Designing a minibinder for ferrous iron transport protein A

The surface this binder covers on ferrous iron transport protein A, from Myxococcia, has two main parts. One is a helix that mixes charged side chains with leucines. The other is a beta strand whose backbone is available for hydrogen bonding. All structures and outcomes here are computed, so experiments might tell a different story about binding.

Target sequence: MPSASDSSAPTVALDSLRAGERAVIATVEAEGALAQRLADLGFLPGTPISLLRRAPLGDPISFWLRGCELCLRGREARTVRVLRS

Starting binder, 93 residues: GPEELKRRALEVAERFLERLREAFKSPVELELYKAWREESAGGESVDQYAQYRIDRKDDTWYLRIVVRVRREGDRLRARMRIELADDPEELEQ

The binder's fourth strand pairs with the target strand, with M80 and I82 making backbone hydrogen bonds to target E69 and C71. Its first helix and its second and third strands meet the target helix around Q36, R37, D40 and L41. Each mutant carries swaps in the binder and is made from, and compared with, the running best, which is initially this starting design.

1. W61S scores far below the starting design. On the binder's third strand, W61 rests against target R37 and L41, where its broad ring can cover both an arginine and a leucine. Serine is probably too small and polar to replace it, and the mutant has no reliably predicted binding position.

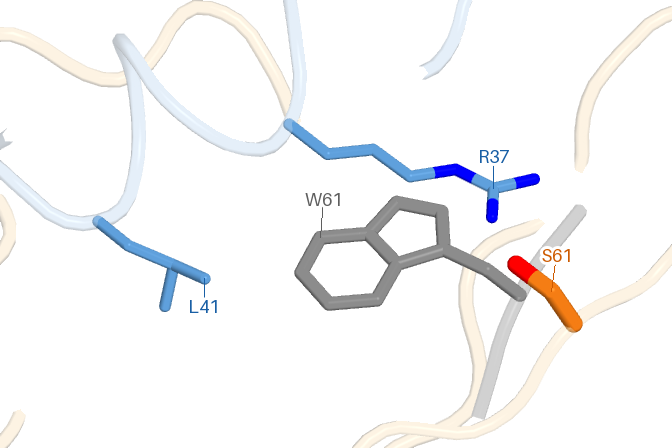
W61S beside target R37 and L41, with the old side chain in gray, the new one in orange and target residues in blue. Throughout, dashed lines are the polar contacts of just the one model drawn; the description keeps to bonds found in a majority of the models.

2. F24L+M80F+E83D+E90R underperforms badly in silico. Before the swaps, binder F24 lies against target D40, binder M80 and E83 touch target C68 and C71, and binder E90 forms a salt bridge with target R73. Charge reversal at 90 or a rigid ring at 80 could be costly, but the new geometry is uncertain and no single swap can be blamed.

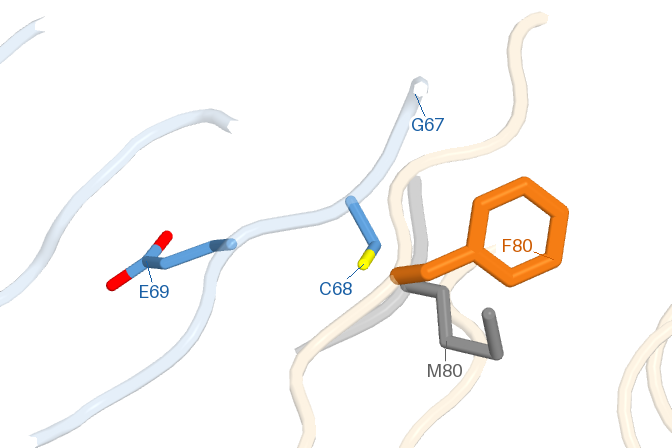
M80F with target G67, C68 and E69.

3. R19A+M80F+I82V+D86S is expected to be a much weaker binder. It shortens binder I82, which sits against target C68 and L70, and removes the acid that binder loop residue D86 offers to target R37. No dependable complex emerges. M80F appears in this mutant and the previous one, which is suggestive, but it is never tested alone.

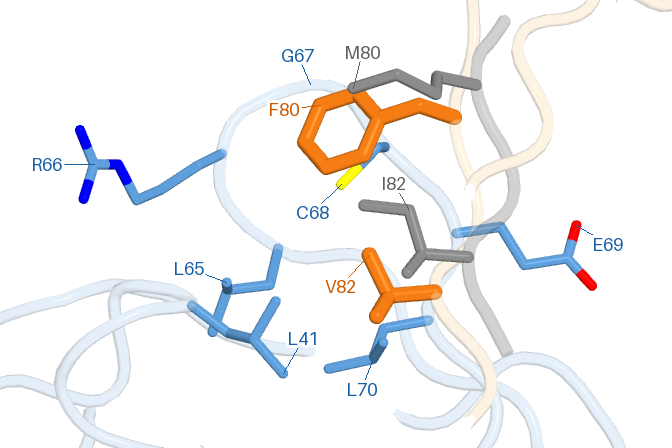
I82V and M80F near target L41, C68, E69 and L70.

4. With R19L, the design scores below the running best. R19, on the binder's first helix, only grazes target R66, and leucine makes no lasting contact with the target. Removing a positive charge near an arginine might seem helpful, so the contacts do not explain the loss.

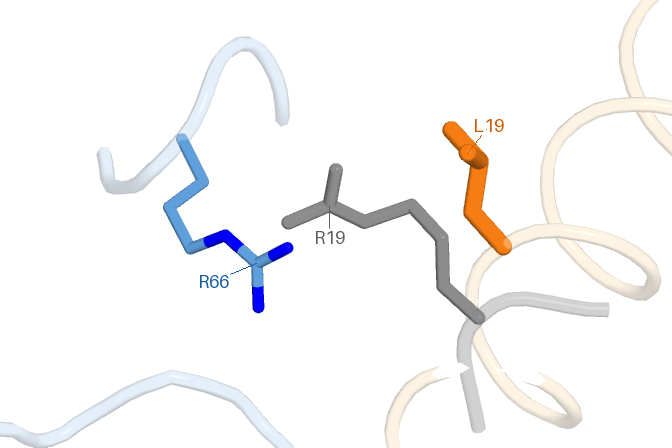
R19L beside target R66.

5. F16Y+R81Y+E83T+L84A underperforms in silico. Binder F16 originally brushes target L41, while R81, E83 and L84 line the fourth strand against target E69, C71 and L72. Cutting leucine to alanine may sacrifice hydrophobic packing, although the mutant's placement is unclear and the swaps cannot be judged separately.

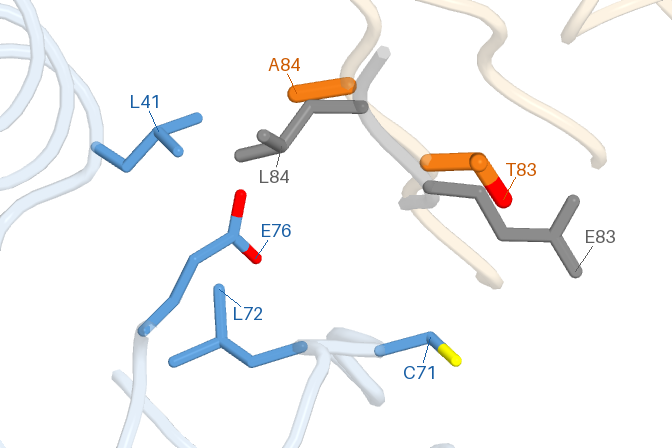
L84A and E83T with target L41, C71, L72 and E76.

6. R19Q+R56A+D59E+E83D scores far below the running best. Binder R56 and D59 normally form salt bridges with target D40 and R37, matching the opposite charges on the target helix. This mutant deletes the first partner and lengthens the second, which plausibly spoils the match. Its binding position is unresolved, and the other swaps may contribute.

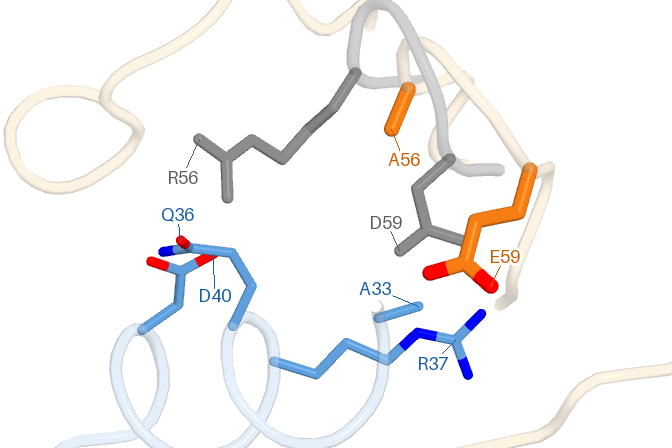
D59E and R56A with target A33, Q36, R37 and D40.

7. I82A is expected to make a weaker binder. Binder I82 sits in the middle of the strand pairing, its backbone bonded to target E69 and C71 and its side chain against target C68 and L70. Alanine can in principle make the same backbone bonds, so lost side-chain packing is the likelier cause, though the mutant complex is too uncertain to confirm it.

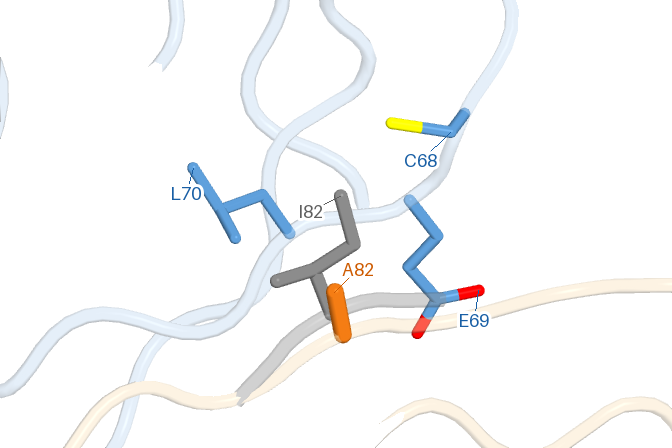
I82A with target C68, E69 and L70.

8. R56S scores below the running best. From the binder's second strand, arginine lies along target Q36 and forms a salt bridge with target D40. Serine keeps neither contact, suggesting that this position benefits from reach and positive charge.

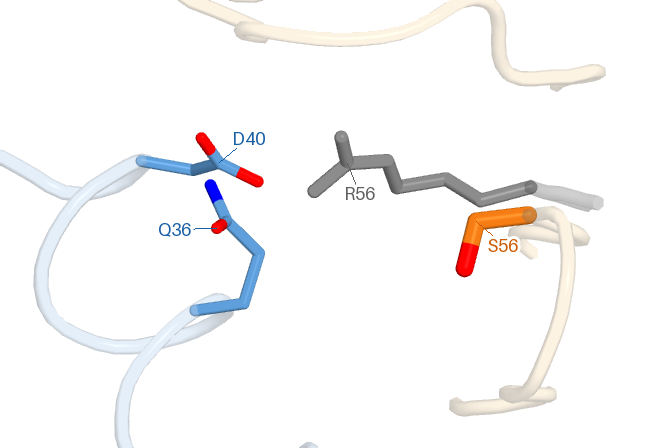
R56S beside target Q36 and D40.

9. D59E underperforms in silico. Binder D59, on the third strand, pairs with target R37. Glutamate keeps the charge and adds only a methylene group, yet the mutant cannot be placed reliably on the target. The salt bridge may depend on length as well as charge.

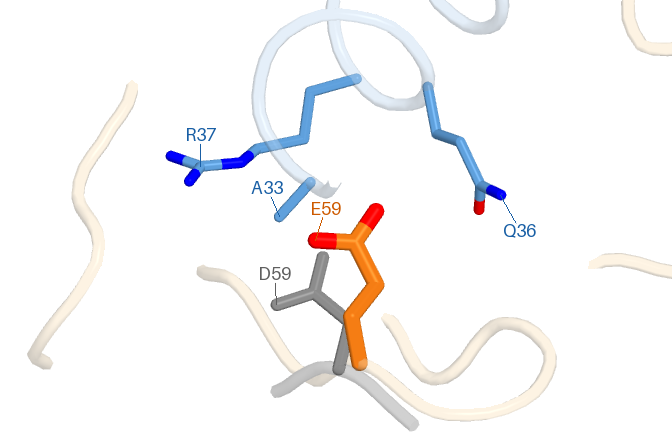
D59E near target A33, Q36 and R37.

10. For W61D+M80Y+R81M+I82W, the expectation is a much weaker binder. The tryptophan covering target R37 and L41 is gone, and large aromatics replace the side chains that meet target C68 and L70. Crowding along the strand is possible, but there is no trustworthy geometry to check, and losing W61 could be enough by itself.

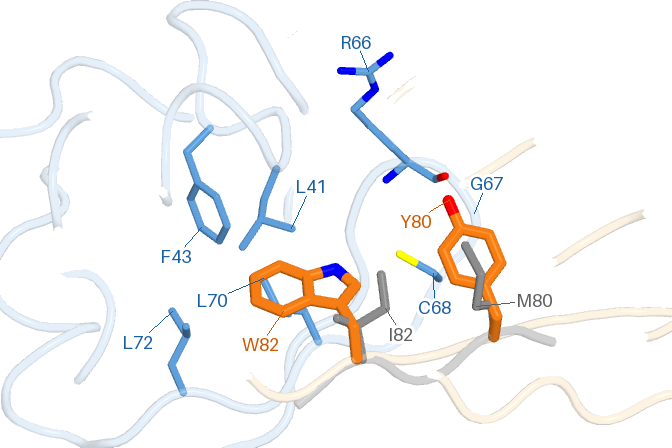
I82W and M80Y among target L41, F43, C68, L70 and L72.

11. W61D alone scores far below the running best. Aspartate could in principle pair with target R37, but it cannot reproduce the ring's packing there or against target L41, and no convincing complex results. Together with W61S, this suggests that the position needs a broad, largely nonpolar surface.

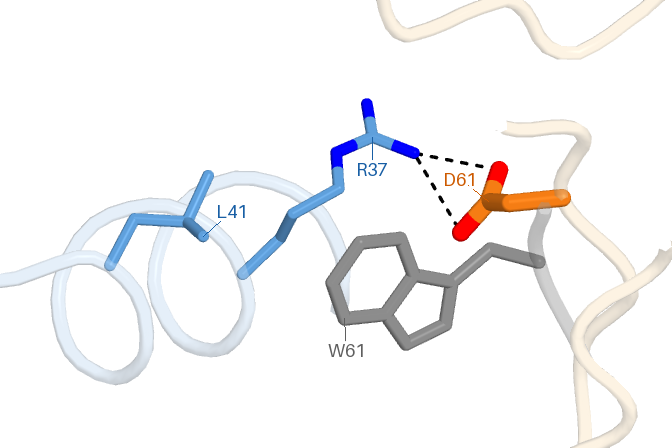
W61D beside target R37 and L41.

12. E90Q scores about level with the running best and is not kept. On the binder's second helix, glutamine gives up the salt bridge to target R73 and only skims that residue. Binder D86 picks up a salt bridge to the same arginine, which may compensate.

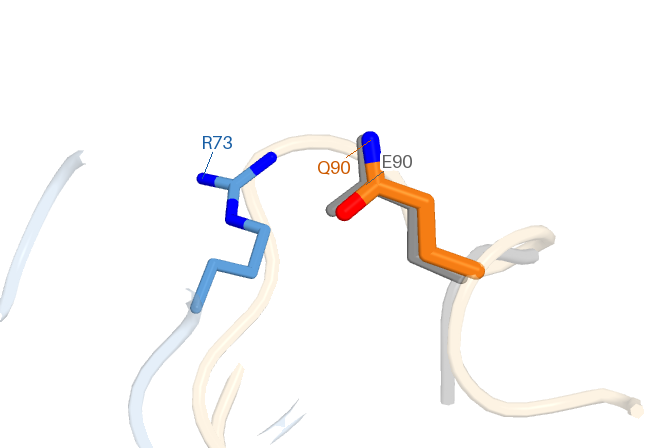
E90Q beside target R73.

13. F24K outperforms the starting design by a wide margin in silico and becomes the running best. Phenylalanine on the binder's first helix rests against target D40, whereas lysine hardly touches it. A positive charge near this acid seems reasonable, but no salt bridge forms there, and binder R81 now sits near the like-charged target R53. The contacts do not account for so large a gain.

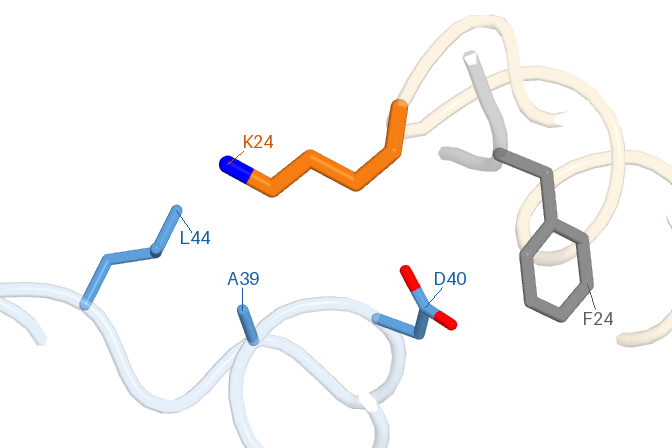
F24K with target A39, D40 and L44.

14. R79H scores above the running best and is carried forward with K24. On the binder's fourth strand, R79 lies close to target R53, another positive charge. Histidine instead leans on target W64 and hydrogen bonds to target E69. Less repulsion and the new contacts probably both help.

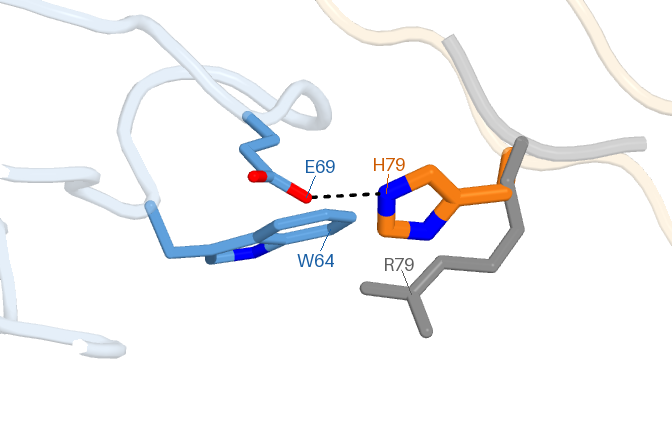
R79H beside target W64 and E69.

15. K24F+S26Q+M80L+L84M is expected to be a stronger binder, and all these swaps enter the running best. Binder K24 has no persistent contact by this point, and the restored phenylalanine again meets target D40. Loop position 26 makes no steady contact in either form. L80 preserves the packing against target C68 and the backbone bond to target E69, while position 84 trades target L41, L70 and L72 for target R37, whose long side chain may suit a flexible methionine. Elsewhere, binder F16, H79 and D86 lose their respective contacts with target L41, W64 and R73. These changes offer no clear reason for the gain, and they do not show that reversing F24K helps in itself.

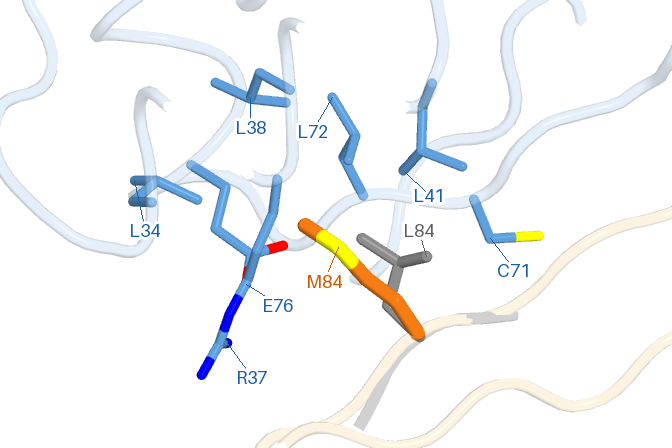
L84M among target L34, R37, L38, L41 and L72.

16. F24R performs about the same in silico, so the running best keeps phenylalanine. Arginine lies against target A39 and D40 and adds a salt bridge to the latter. Meanwhile, binder R56 loses its packing with target Q36, as does binder M84 with target R37, so the gains and losses may cancel.

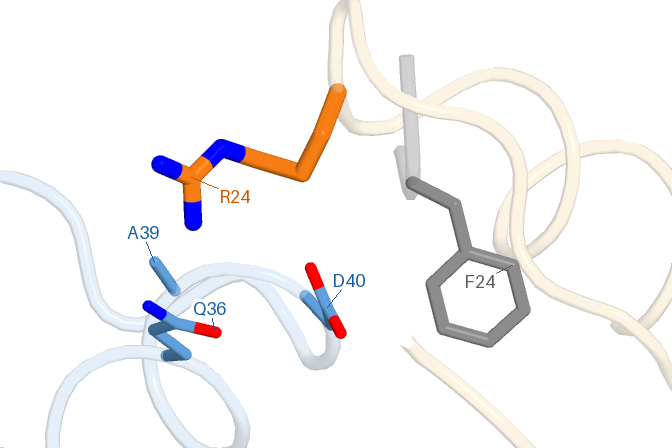
F24R with target Q36, A39 and D40.

17. M84K scores far below the running best. Methionine on the binder's fourth strand lies against target R37, near several target leucines. Lysine has a similar reach but would bring a positive charge next to that arginine and into greasy surroundings. This is a plausible cause, though the mutant's position on the target is unresolved.

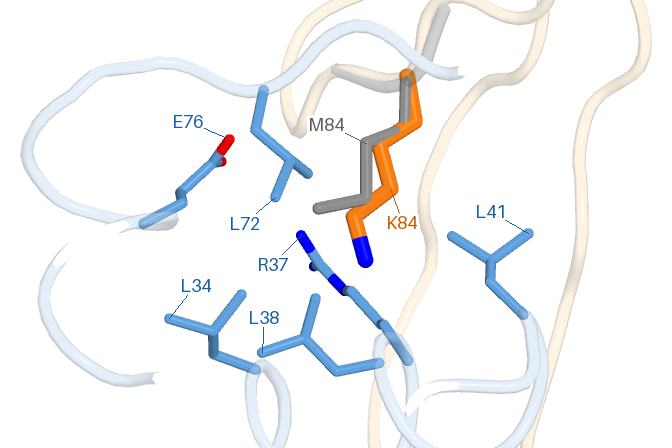
M84K among target L34, R37, L38, L41 and L72.

The best design overall is mutant 15, which scores far above the start. It carries S26Q+R79H+M80L+L84M, with position 24 back at phenylalanine, and its interface is predicted with confidence.

Final binder: GPEELKRRALEVAERFLERLREAFKQPVELELYKAWREESAGGESVDQYAQYRIDRKDDTWYLRIVVRVRREGDRLRAHLRIEMADDPEELEQ

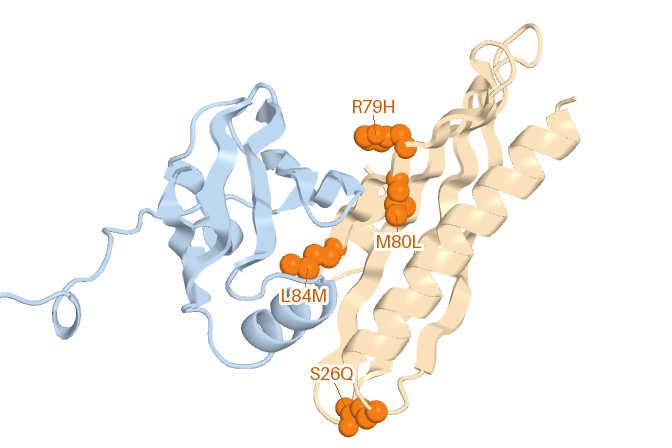
The final complex, with the target in pale blue, the binder in pale orange and side chains that differ from the start as orange spheres.

Along the target strand, the predictions favor backbone pairing of binder positions 80 and 82 with target E69 and C71, supported by aliphatic side chains: leucine or methionine at 80 and isoleucine at 82. Histidine is preferred to arginine at binder position 79, and position 84 suits an uncharged, hydrophobic residue such as methionine or leucine.

On the target helix, they favor binder W61 over target R37 and L41, together with a long, positive R56 for target D40 and a short, negative D59 for target R37. Binder position 24 accommodates phenylalanine, lysine or arginine depending on context, and position 90 tolerates losing its charge. The swaps to avoid are small polar residues at 61 and lysine at 84 above all, followed by alanine at 82, serine at 56, glutamate at 59 and leucine at 19. Aromatics at 80 and 82 also deserve caution, although they appear only alongside other swaps.